Antibody Fv substitutions against an archaeal DUF1801 domain-containing protein

The starting Fv covered a surface of the DUF1801 domain-containing protein made of strands, their connecting loops and nearby helices, with aromatic and aliphatic side chains bordered by charged ones. All structures were computed, and each change in binding was a judgement drawn from a predicted interface, not a measurement.

Target sequence: MLRRLRRTIQAAAPDAEEVLSYGMPAFRQRRILVYFAAFKDHCSLFVGSAGVRRQFSAELGPFMTGKGTARFTPDRPLPARLVTRIVKARVAEIAVRRAT

Starting Fv: VH: DVQLQESGPSLVKPSQTLSLTCSVTGDSISDDGVSWIRKFPGNRLEYMGYVDDDDDTPYNPSLKSRISITRDTSKNQYYLDLNSVTTEDTATYYCANSSQNYWGQGTLVTVSA VL: DIVLTQSPATLSVTPGNSVSLSCRASQSIDNYLHWYQQKSHESPRLLIKFASRLESGIPSRFSGSGSGTDFTLSINSVETEDFGMYFCQQSGLFPATFGGGTKLEIK

Co-folded model of the target and the binder:
Amino acid sequence: MLRRLRRTIQAAAPDAEEVLSYGMPAFRQRRILVYFAAFKDHCSLFVGSAGVRRQFSAELGPFMTGKGTARFTPDRPLPARLVTRIVKARVAEIAVRRAT
Amino acid sequence: DVQLQESGPSLVKPSQTLSLTCSVTGDSISDDGVSWIRKFPGNRLEYMGYVDDDDDTPYNPSLKSRISITRDTSKNQYYLDLNSVTTEDTATYYCANSSQNYWGQGTLVTVSA
Amino acid sequence: DIVLTQSPATLSVTPGNSVSLSCRASQSIDNYLHWYQQKSHESPRLLIKFASRLESGIPSRFSGSGSGTDFTLSINSVETEDFGMYFCQQSGLFPATFGGGTKLEIK
Repeated sequence: MLRRLRRTIQAAAPDAEEVLSYGMPAFRQRRILVYFAAFKDHCSLFVGSAGVRRQFSAELGPFMTGKGTARFTPDRPLPARLVTRIVKARVAEIAVRRAT
Repeated sequence: DVQLQESGPSLVKPSQTLSLTCSVTGDSISDDGVSWIRKFPGNRLEYMGYVDDDDDTPYNPSLKSRISITRDTSKNQYYLDLNSVTTEDTATYYCANSSQNYWGQGTLVTVSA
Repeated sequence: DIVLTQSPATLSVTPGNSVSLSCRASQSIDNYLHWYQQKSHESPRLLIKFASRLESGIPSRFSGSGSGTDFTLSINSVETEDFGMYFCQQSGLFPATFGGGTKLEIK
């Protein structure tokens, strides 16, 4: 499950670097894009940006279990197209934002 | 560069709450949160948990009923509370940035009657 | 939880010689293995990320290899500053776990 997720994220953000974040894998392009983890019975994608979460709230809603956490399983996967769009939106958000 | 420093009591009695603070200084472009890791006597390391920007706080399941990790963003401080400690919680406690390439010096907490 | 088994527990070496340290995972973690050094009275220092990627500022005499369950940290031409403890850590399955460590000591 994570191998496909890694591939999808990397394809969506070819300039991103895979990094370690909170003892978990993450992708970073100047700022953290997303991070993700495998658990015993599921996987989680952590979408930290409130703006990106609002943009995709209808599509993420069925998967959300926390403030920034989307949970998925092999039986109920996150669609690759949704992951791609989330990552691309985050890349665009980081590119536009000014340091505050 | 990022610098982290743990602070708090070095001695805690059994059944009490262990409370530590991690103070973060340095480059504000770095990682947004803090992990807590502890090292037991005998060199065993245990990842305890973290707090991120959204106050999501996944904890090691072995600690979930006893642990709380919180932050004060105005002070750049991160807090560890571990309830109902026993002598088996004696360890050196470290905070680290999210990428774990900057660690505090560690603080030894002894749990003893 | 994933168990990481490090071997040997202690490795004695004369400076200038090369060594390899082993970390074995109880199940496949792809390349989600990271290496740390901890010298006496110091904090852990990240050396290698994702099995083989050298952390910025770490000397090139350090290298990592492996995938799946078997991983190796190599130190080419050990220097006196390299003596201390070495730990592996995995990020393939939450919670992150650490190996029991290998002590590198002067012969």

Numbering runs sequentially along each chain. H: and L: mark heavy- and light-chain residues, and unprefixed residues belong to the target. Each step was made on, and compared with, the parent sequence, the best design up to that point.

Step 1. H:p.Gly33Met/H:p.Ser98Tyr/H:p.Ser99Ile/L:p.Leu93Val altered CDRs H1, H3 and L3. H:Gly33 and H:Ser98 had hydrogen-bonded through their backbones to Tyr22, H:Ser99 had grazed Leu20, and L:Leu93 had rested on Ala38 and Phe39. Computed binding went down sharply. The complex could not be placed reliably, so crowding around Tyr22 was only a guess.

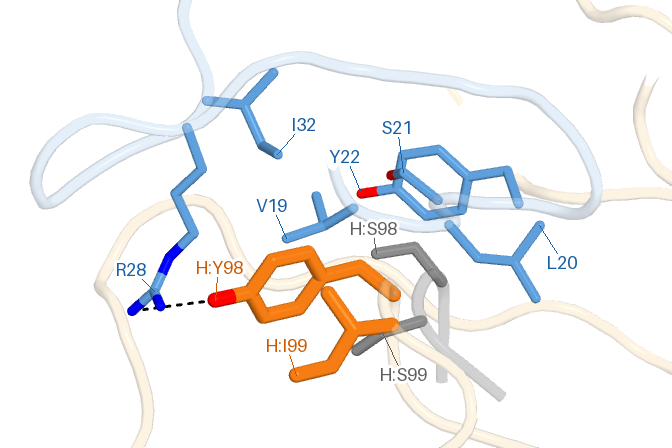
H:p.Ser98Tyr/H:p.Ser99Ile near Leu20, Ser21 and Tyr22, with old side chains gray, new ones orange and target residues blue. These views use one predicted model apiece and draw its polar contacts as dashes; the discussion ignores those that don't recur across predictions.

Step 2. H:p.Gly33Tyr/H:p.Ser35Tyr put two rings into CDR-H1, where the glycine had bonded to Tyr22 and the serine had brushed it. Computed binding went down. Both rings lay against Tyr22, and H:Tyr33 also reached Tyr35 and Gly48, but H:Tyr47 and H:Gln100 lost hydrogen bonds to the Tyr22–Gly23 backbone. The added bulk probably unsettled this loop.

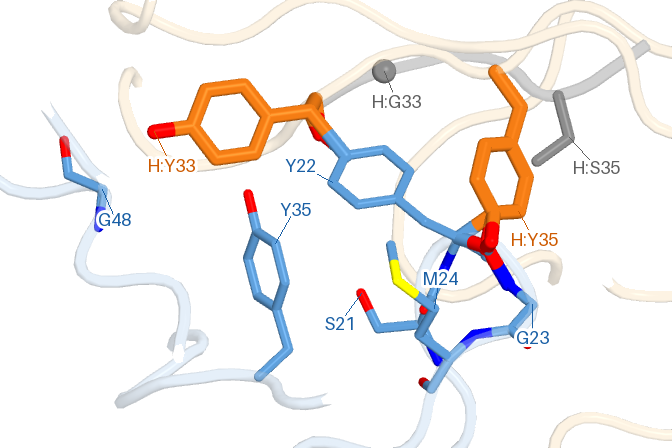
H:p.Gly33Tyr/H:p.Ser35Tyr with Tyr22, Gly23, Tyr35 and Gly48.

Step 3. L:p.Asn31Asp added a charge to a CDR-L1 residue that had hydrogen-bonded to Arg6. Computed binding held level, and the parent sequence stayed. A salt bridge formed with Arg6, but L:Tyr32 lost its bond to that arginine and the like-charged L:Arg53 came close to it, perhaps cancelling the gain.

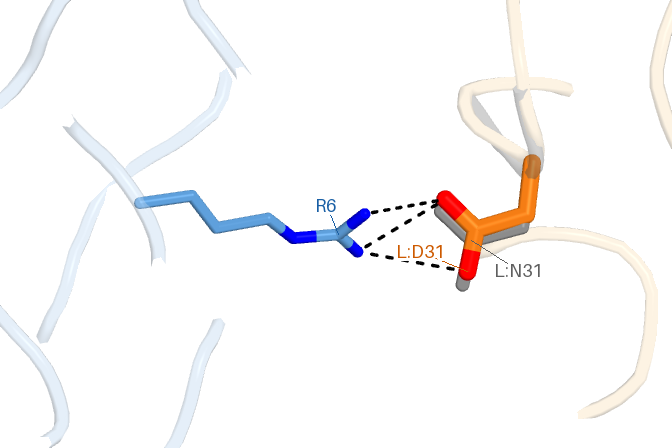
L:p.Asn31Asp beside Arg6.

Step 4. H:p.Pro58Glu/L:p.Phe94Trp replaced a CDR-H2 proline lying on Phe46 and a CDR-L3 ring lying on Met24 and Phe39. Computed binding went up, and both substitutions entered the parent sequence. H:Glu58 touched Phe39 as well as Phe46, while L:Trp94 kept the old contacts, including a backbone bond to Ala38. Fuller coverage of this hydrophobic patch may have helped, though neither substitution was tested alone.

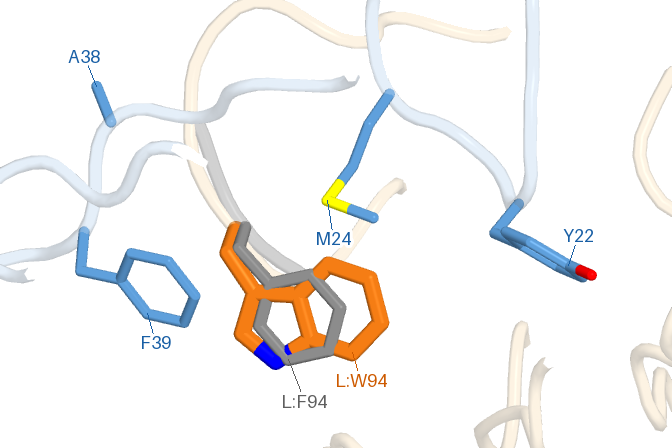
L:p.Phe94Trp with Met24, Ala38 and Phe39.

Step 5. L:p.Arg53Tyr removed a CDR-L2 arginine that had formed a salt bridge with Glu17 and a hydrogen bond to the Glu18 backbone. Computed binding went down. The tyrosine found no lasting partner, suggesting that this acidic strand lost a countercharge it needed in this parent sequence.

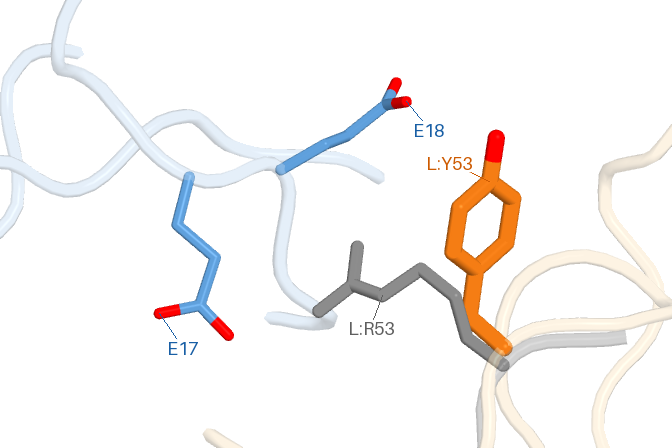
L:p.Arg53Tyr near Glu17 and Glu18.

Step 6. H:p.Gly33Asp/L:p.Asp30Asn changed the glycine bonded to Tyr22 and a CDR-L1 aspartate paired with Arg3. There was a steep drop in computed binding. H:Asp33 touched Tyr22 without the backbone bond, and L:Asn30 held Arg3 by a hydrogen bond only. Crowding a carboxylate against the ring or giving up the salt bridge could each have been costly.

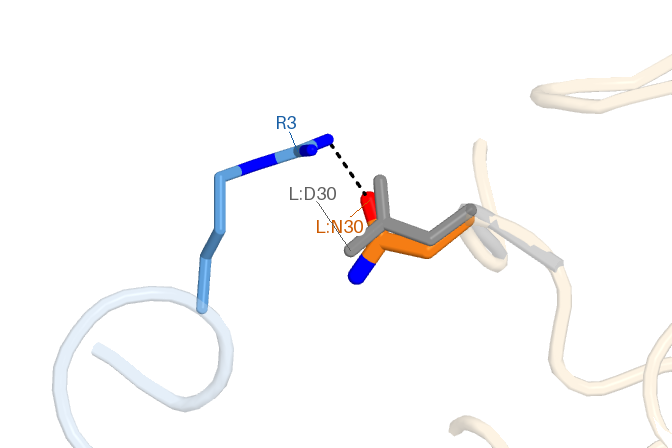
L:p.Asp30Asn beside Arg3.

Step 7. H:p.Asp52Asn neutralized a CDR-H2 residue that had sat against Tyr22 and hydrogen-bonded to Tyr35. Computed binding went up, and the asparagine was carried forward. It kept only the Tyr22 contact, but H:Asp56 gained Gly66 and a bond to Thr69, and H:Glu58 paired with Arg71. An amide probably cost less than a carboxylate to shield from water among aromatic rings.

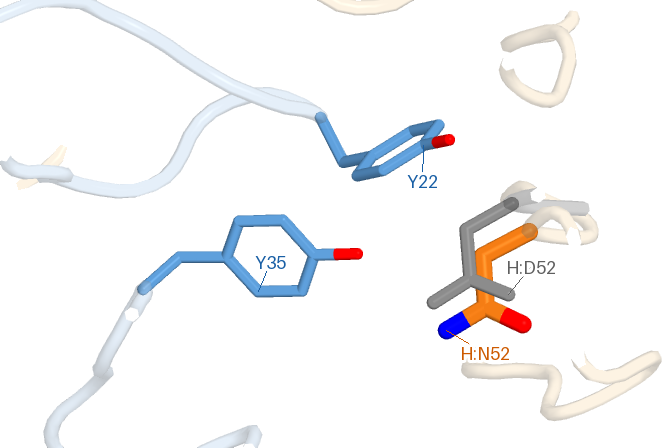
H:p.Asp52Asn with Tyr22 and Tyr35.

Step 8. H:p.Val34Leu/H:p.Glu58Lys/L:p.Tyr32Leu/L:p.Trp94Tyr spanned both chains. H:Val34 had skimmed Tyr22, H:Glu58 had met Phe39 and Arg71, L:Tyr32 had met Arg6 and Pro25, and L:Trp94 had covered Met24 and Phe39. Computed binding was essentially unchanged, and none was kept. The new side chains preserved the packing but lost polar links to Arg71 and Arg6, while H:Asp54 gained a salt bridge with Lys67. Packing may have mattered more than charge at H:58.

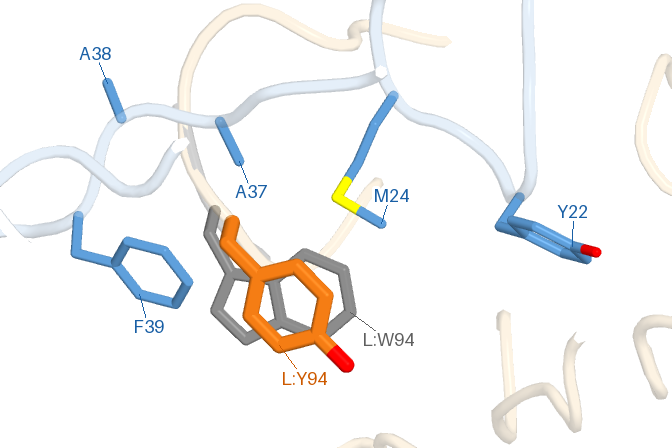
L:p.Trp94Tyr with Met24, Ala38 and Phe39.

Step 9. H:p.Asp53Ser/H:p.Ser99Pro/L:p.Asn31Asp/L:p.Tyr32Met replaced two heavy-chain residues that had only grazed Tyr22 and Leu20, respectively, and two light-chain residues bonded to Arg6. Computed binding went up, and all four joined the parent sequence. H:Ser53 remained peripheral, H:Pro99 reached Ile32, L:Asp31 paired with Arg6, and L:Met32 lay across Leu2, Arg6 and Pro25. The wider nonpolar contact plausibly helped, since L:Asp31 alone had made no difference earlier, but no single substitution could be credited.

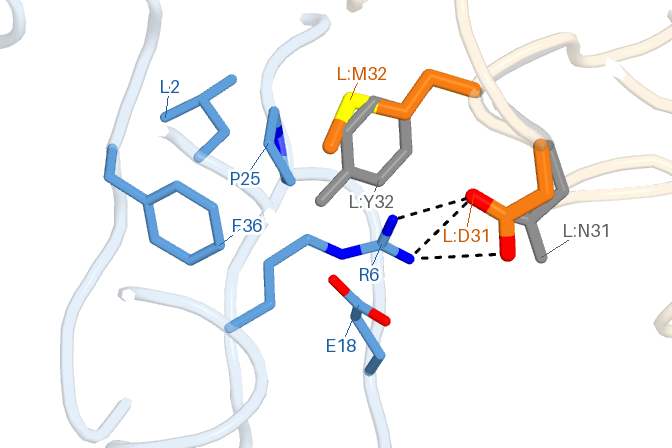
L:p.Tyr32Met/L:p.Asn31Asp with Leu2, Arg6 and Pro25.

Step 10. H:p.Ile29Val/L:p.Arg53Ser shortened a CDR-H1 residue with no regular target contact and the arginine that by then paired with Glu18 while sitting near Arg6. Computed binding stayed about level, so neither was retained. H:Val29 brushed Arg31 and L:Ser53 had no steady partner. Unlike in step 5, relief of repulsion from Arg6 may have offset the lost salt bridge.

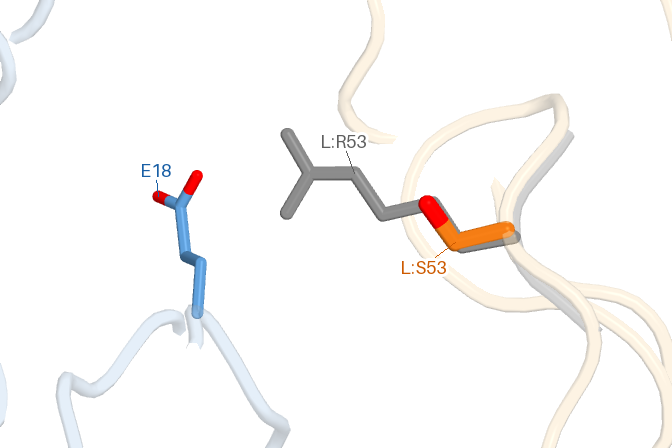
L:p.Arg53Ser near Glu18.

Step 11. H:p.Asn52Asp/H:p.Pro99Asp introduced two acids. The asparagine had by then been touching Tyr22 and Phe46 and bonding to Tyr35, and the proline had lain on Ile32. Computed binding went down. H:Asp52 kept the Tyr35 bond but left Phe46, and H:Asp99 traded Ile32 for a salt bridge with Arg28. This agreed with a preference for neutral asparagine at H:52, although either substitution could have contributed.

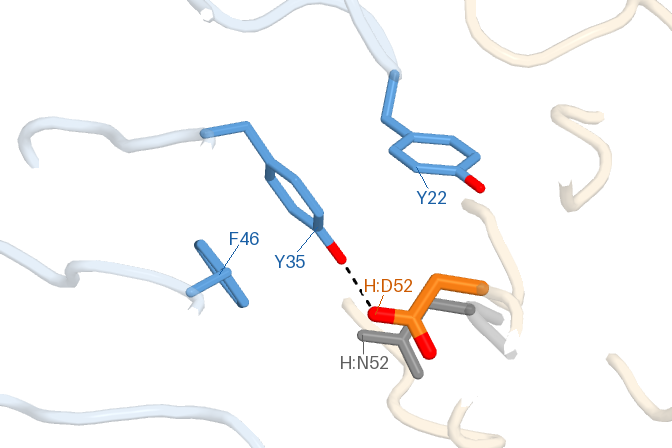
H:p.Asn52Asp with Tyr22, Tyr35 and Phe46.

Step 12. H:p.Asn52Thr alone exchanged the amide among Tyr22, Tyr35 and Phe46 for a branched hydroxyl side chain. Down went computed binding. Threonine touched only Tyr22, so neutrality was apparently not enough without asparagine's reach and shape.

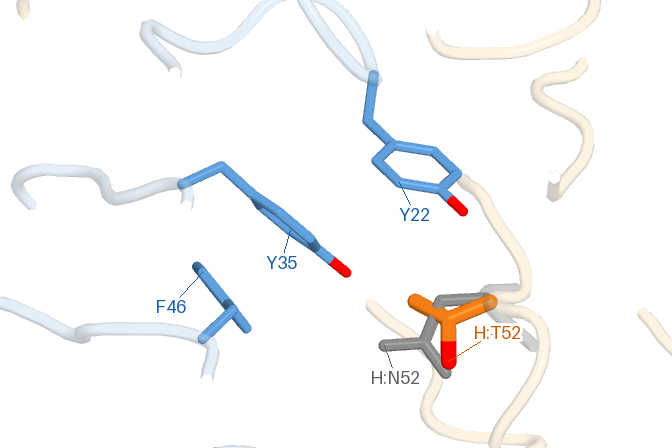
H:p.Asn52Thr with Tyr22, Tyr35 and Phe46.

Step 13. H:p.Asn52Thr/H:p.Ser98Lys combined that threonine with a replacement for the CDR-H3 serine that had nestled against Ser21 and bonded to the Tyr22 backbone. Computed binding went down a long way. H:Thr52 scarcely met Tyr22 and Tyr35, and H:Lys98 only brushed Leu20. The fall exceeded that with threonine alone, implicating the lysine, which was probably too long for the serine's place.

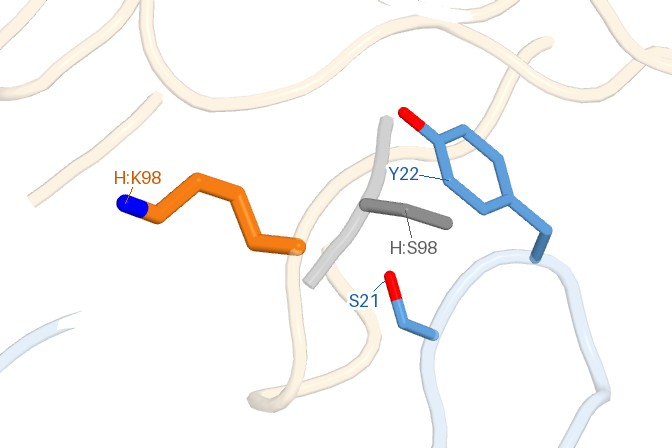
H:p.Ser98Lys near Ser21 and Tyr22.

Step 14. L:p.Ser91Tyr enlarged a CDR-L3 residue that had lightly touched Leu20, Gly23, Met24 and Pro25. Computed binding went down. The ring pressed on Leu20, Met24 and Pro25, but H:Asp54 and H:Asp56 lost contacts with Gly66, Lys67 and Thr69. Filling the centre may have shifted the target away from CDR-H2.

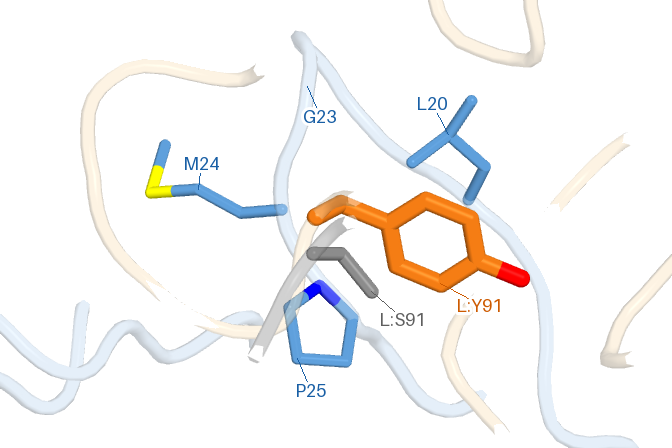
L:p.Ser91Tyr with Leu20, Gly23, Met24 and Pro25.

Step 15. H:p.Asn52Met/H:p.Asp56Tyr replaced the asparagine bonded to Tyr35 and an aspartate bonded to the backbone of Lys67, Gly68 and Thr69 and to the Thr69 side chain. The pair sent computed binding down. H:Met52 lay against Tyr22, Tyr35 and Phe46, and H:Tyr56 against Phe46 and Thr69, but neither made hydrogen bonds. Extra packing seemingly could not replace that polar network.

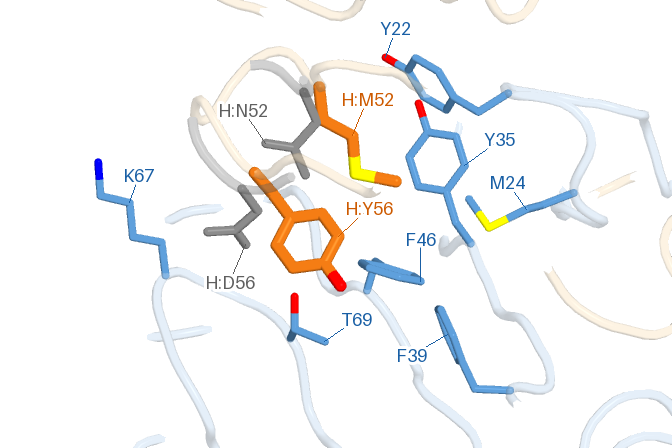
H:p.Asp56Tyr/H:p.Asn52Met with Tyr22, Tyr35, Phe46, Lys67 and Thr69.

Step 16. H:p.Tyr50Leu/H:p.Pro99Met changed a CDR-H2 ring touching Tyr22, Met24 and Tyr35 and the proline on Ile32. Computed binding hardly moved, and the parent sequence stood. H:Leu50 kept only Tyr22, and H:Met99 met Arg28. H:Glu58 picked up Met24 and Phe46, possibly compensating for the missing ring.

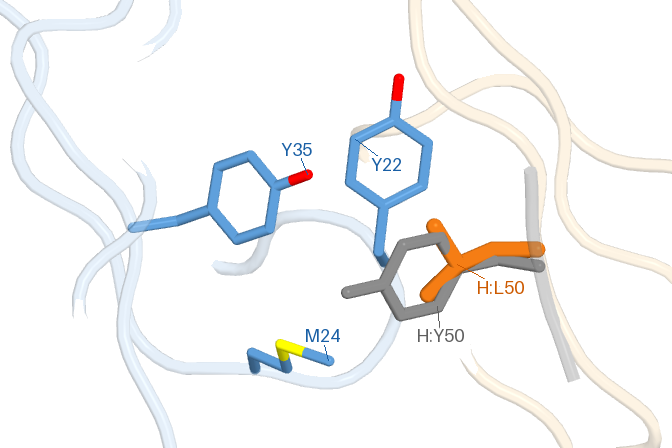
H:p.Tyr50Leu with Tyr22, Met24 and Tyr35.

Step 17. H:p.Asp31Asn took the charge from a CDR-H1 residue paired with Arg90. No clear change in computed binding followed, and the aspartate stayed. The asparagine had no persistent contact, so the salt bridge probably added little, as is common for solvent-exposed pairs.

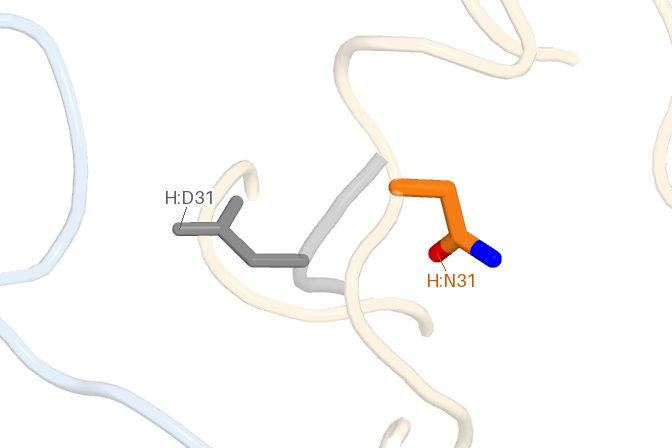
H:p.Asp31Asn, with the old binder laid onto the new pose and no target residue close enough to draw.

Step 18. H:p.Ile29Met put a flexible side chain at a position that had lacked steady target contact. Computed binding remained much the same, and the substitution was left out. Methionine reached Arg31, a contact apparently too peripheral to matter.

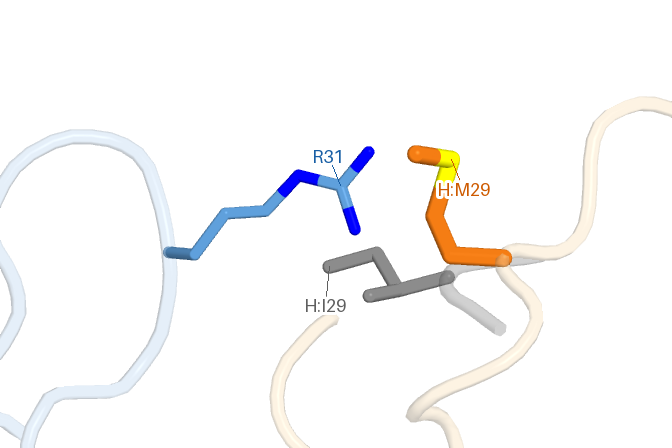
H:p.Ile29Met beside Arg31.

The best design was the one from step 9, carrying H:p.Asp52Asn/H:p.Asp53Ser/H:p.Pro58Glu/H:p.Ser99Pro/L:p.Asn31Asp/L:p.Tyr32Met/L:p.Phe94Trp. Its computed binding was far above that of the starting Fv, and its interface was predicted with confidence.

Final Fv: VH: DVQLQESGPSLVKPSQTLSLTCSVTGDSISDDGVSWIRKFPGNRLEYMGYVNSDDDTEYNPSLKSRISITRDTSKNQYYLDLNSVTTEDTATYYCANSPQNYWGQGTLVTVSA VL: DIVLTQSPATLSVTPGNSVSLSCRASQSIDDMLHWYQQKSHESPRLLIKFASRLESGIPSRFSGSGSGTDFTLSINSVETEDFGMYFCQQSGLWPATFGGGTKLEIK

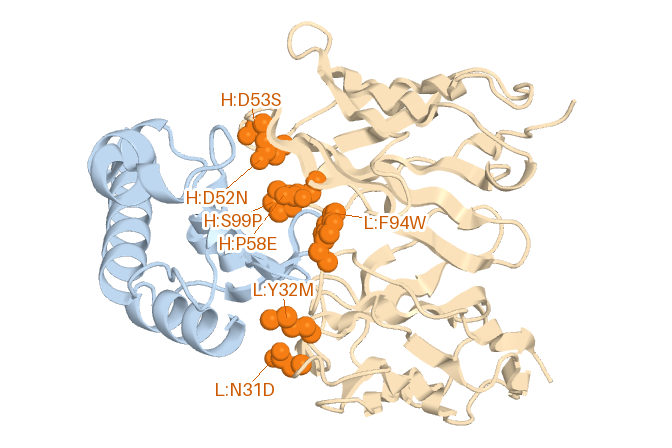
The whole final complex, with the target pale blue, the binder pale orange and side chains that differ from the start as orange spheres.

The predictions favored a close fit around Tyr22, with small residues at H:33 and H:98 bonding to it, H:Tyr47 alongside, and a neutral asparagine at H:52 among Tyr22, Tyr35 and Phe46. The best design also held the Lys67–Thr69 backbone with H:Asp56, covered Met24 and Phe39 with an aromatic at L:94, laid nonpolar side chains on Pro25 and Ile32 from L:32 and H:99, and met Arg3 and Arg6 with acids at L:30 and L:31. Several of these preferences rested on combined substitutions. The value of L:Arg53 appeared to depend on its surroundings, while H:29 and H:31 were tolerant.

The predictions argued against bulk at H:33, H:98 and L:91, against aspartate or threonine at H:52, and against trading the hydrogen bonds of CDR-H2 for more packing.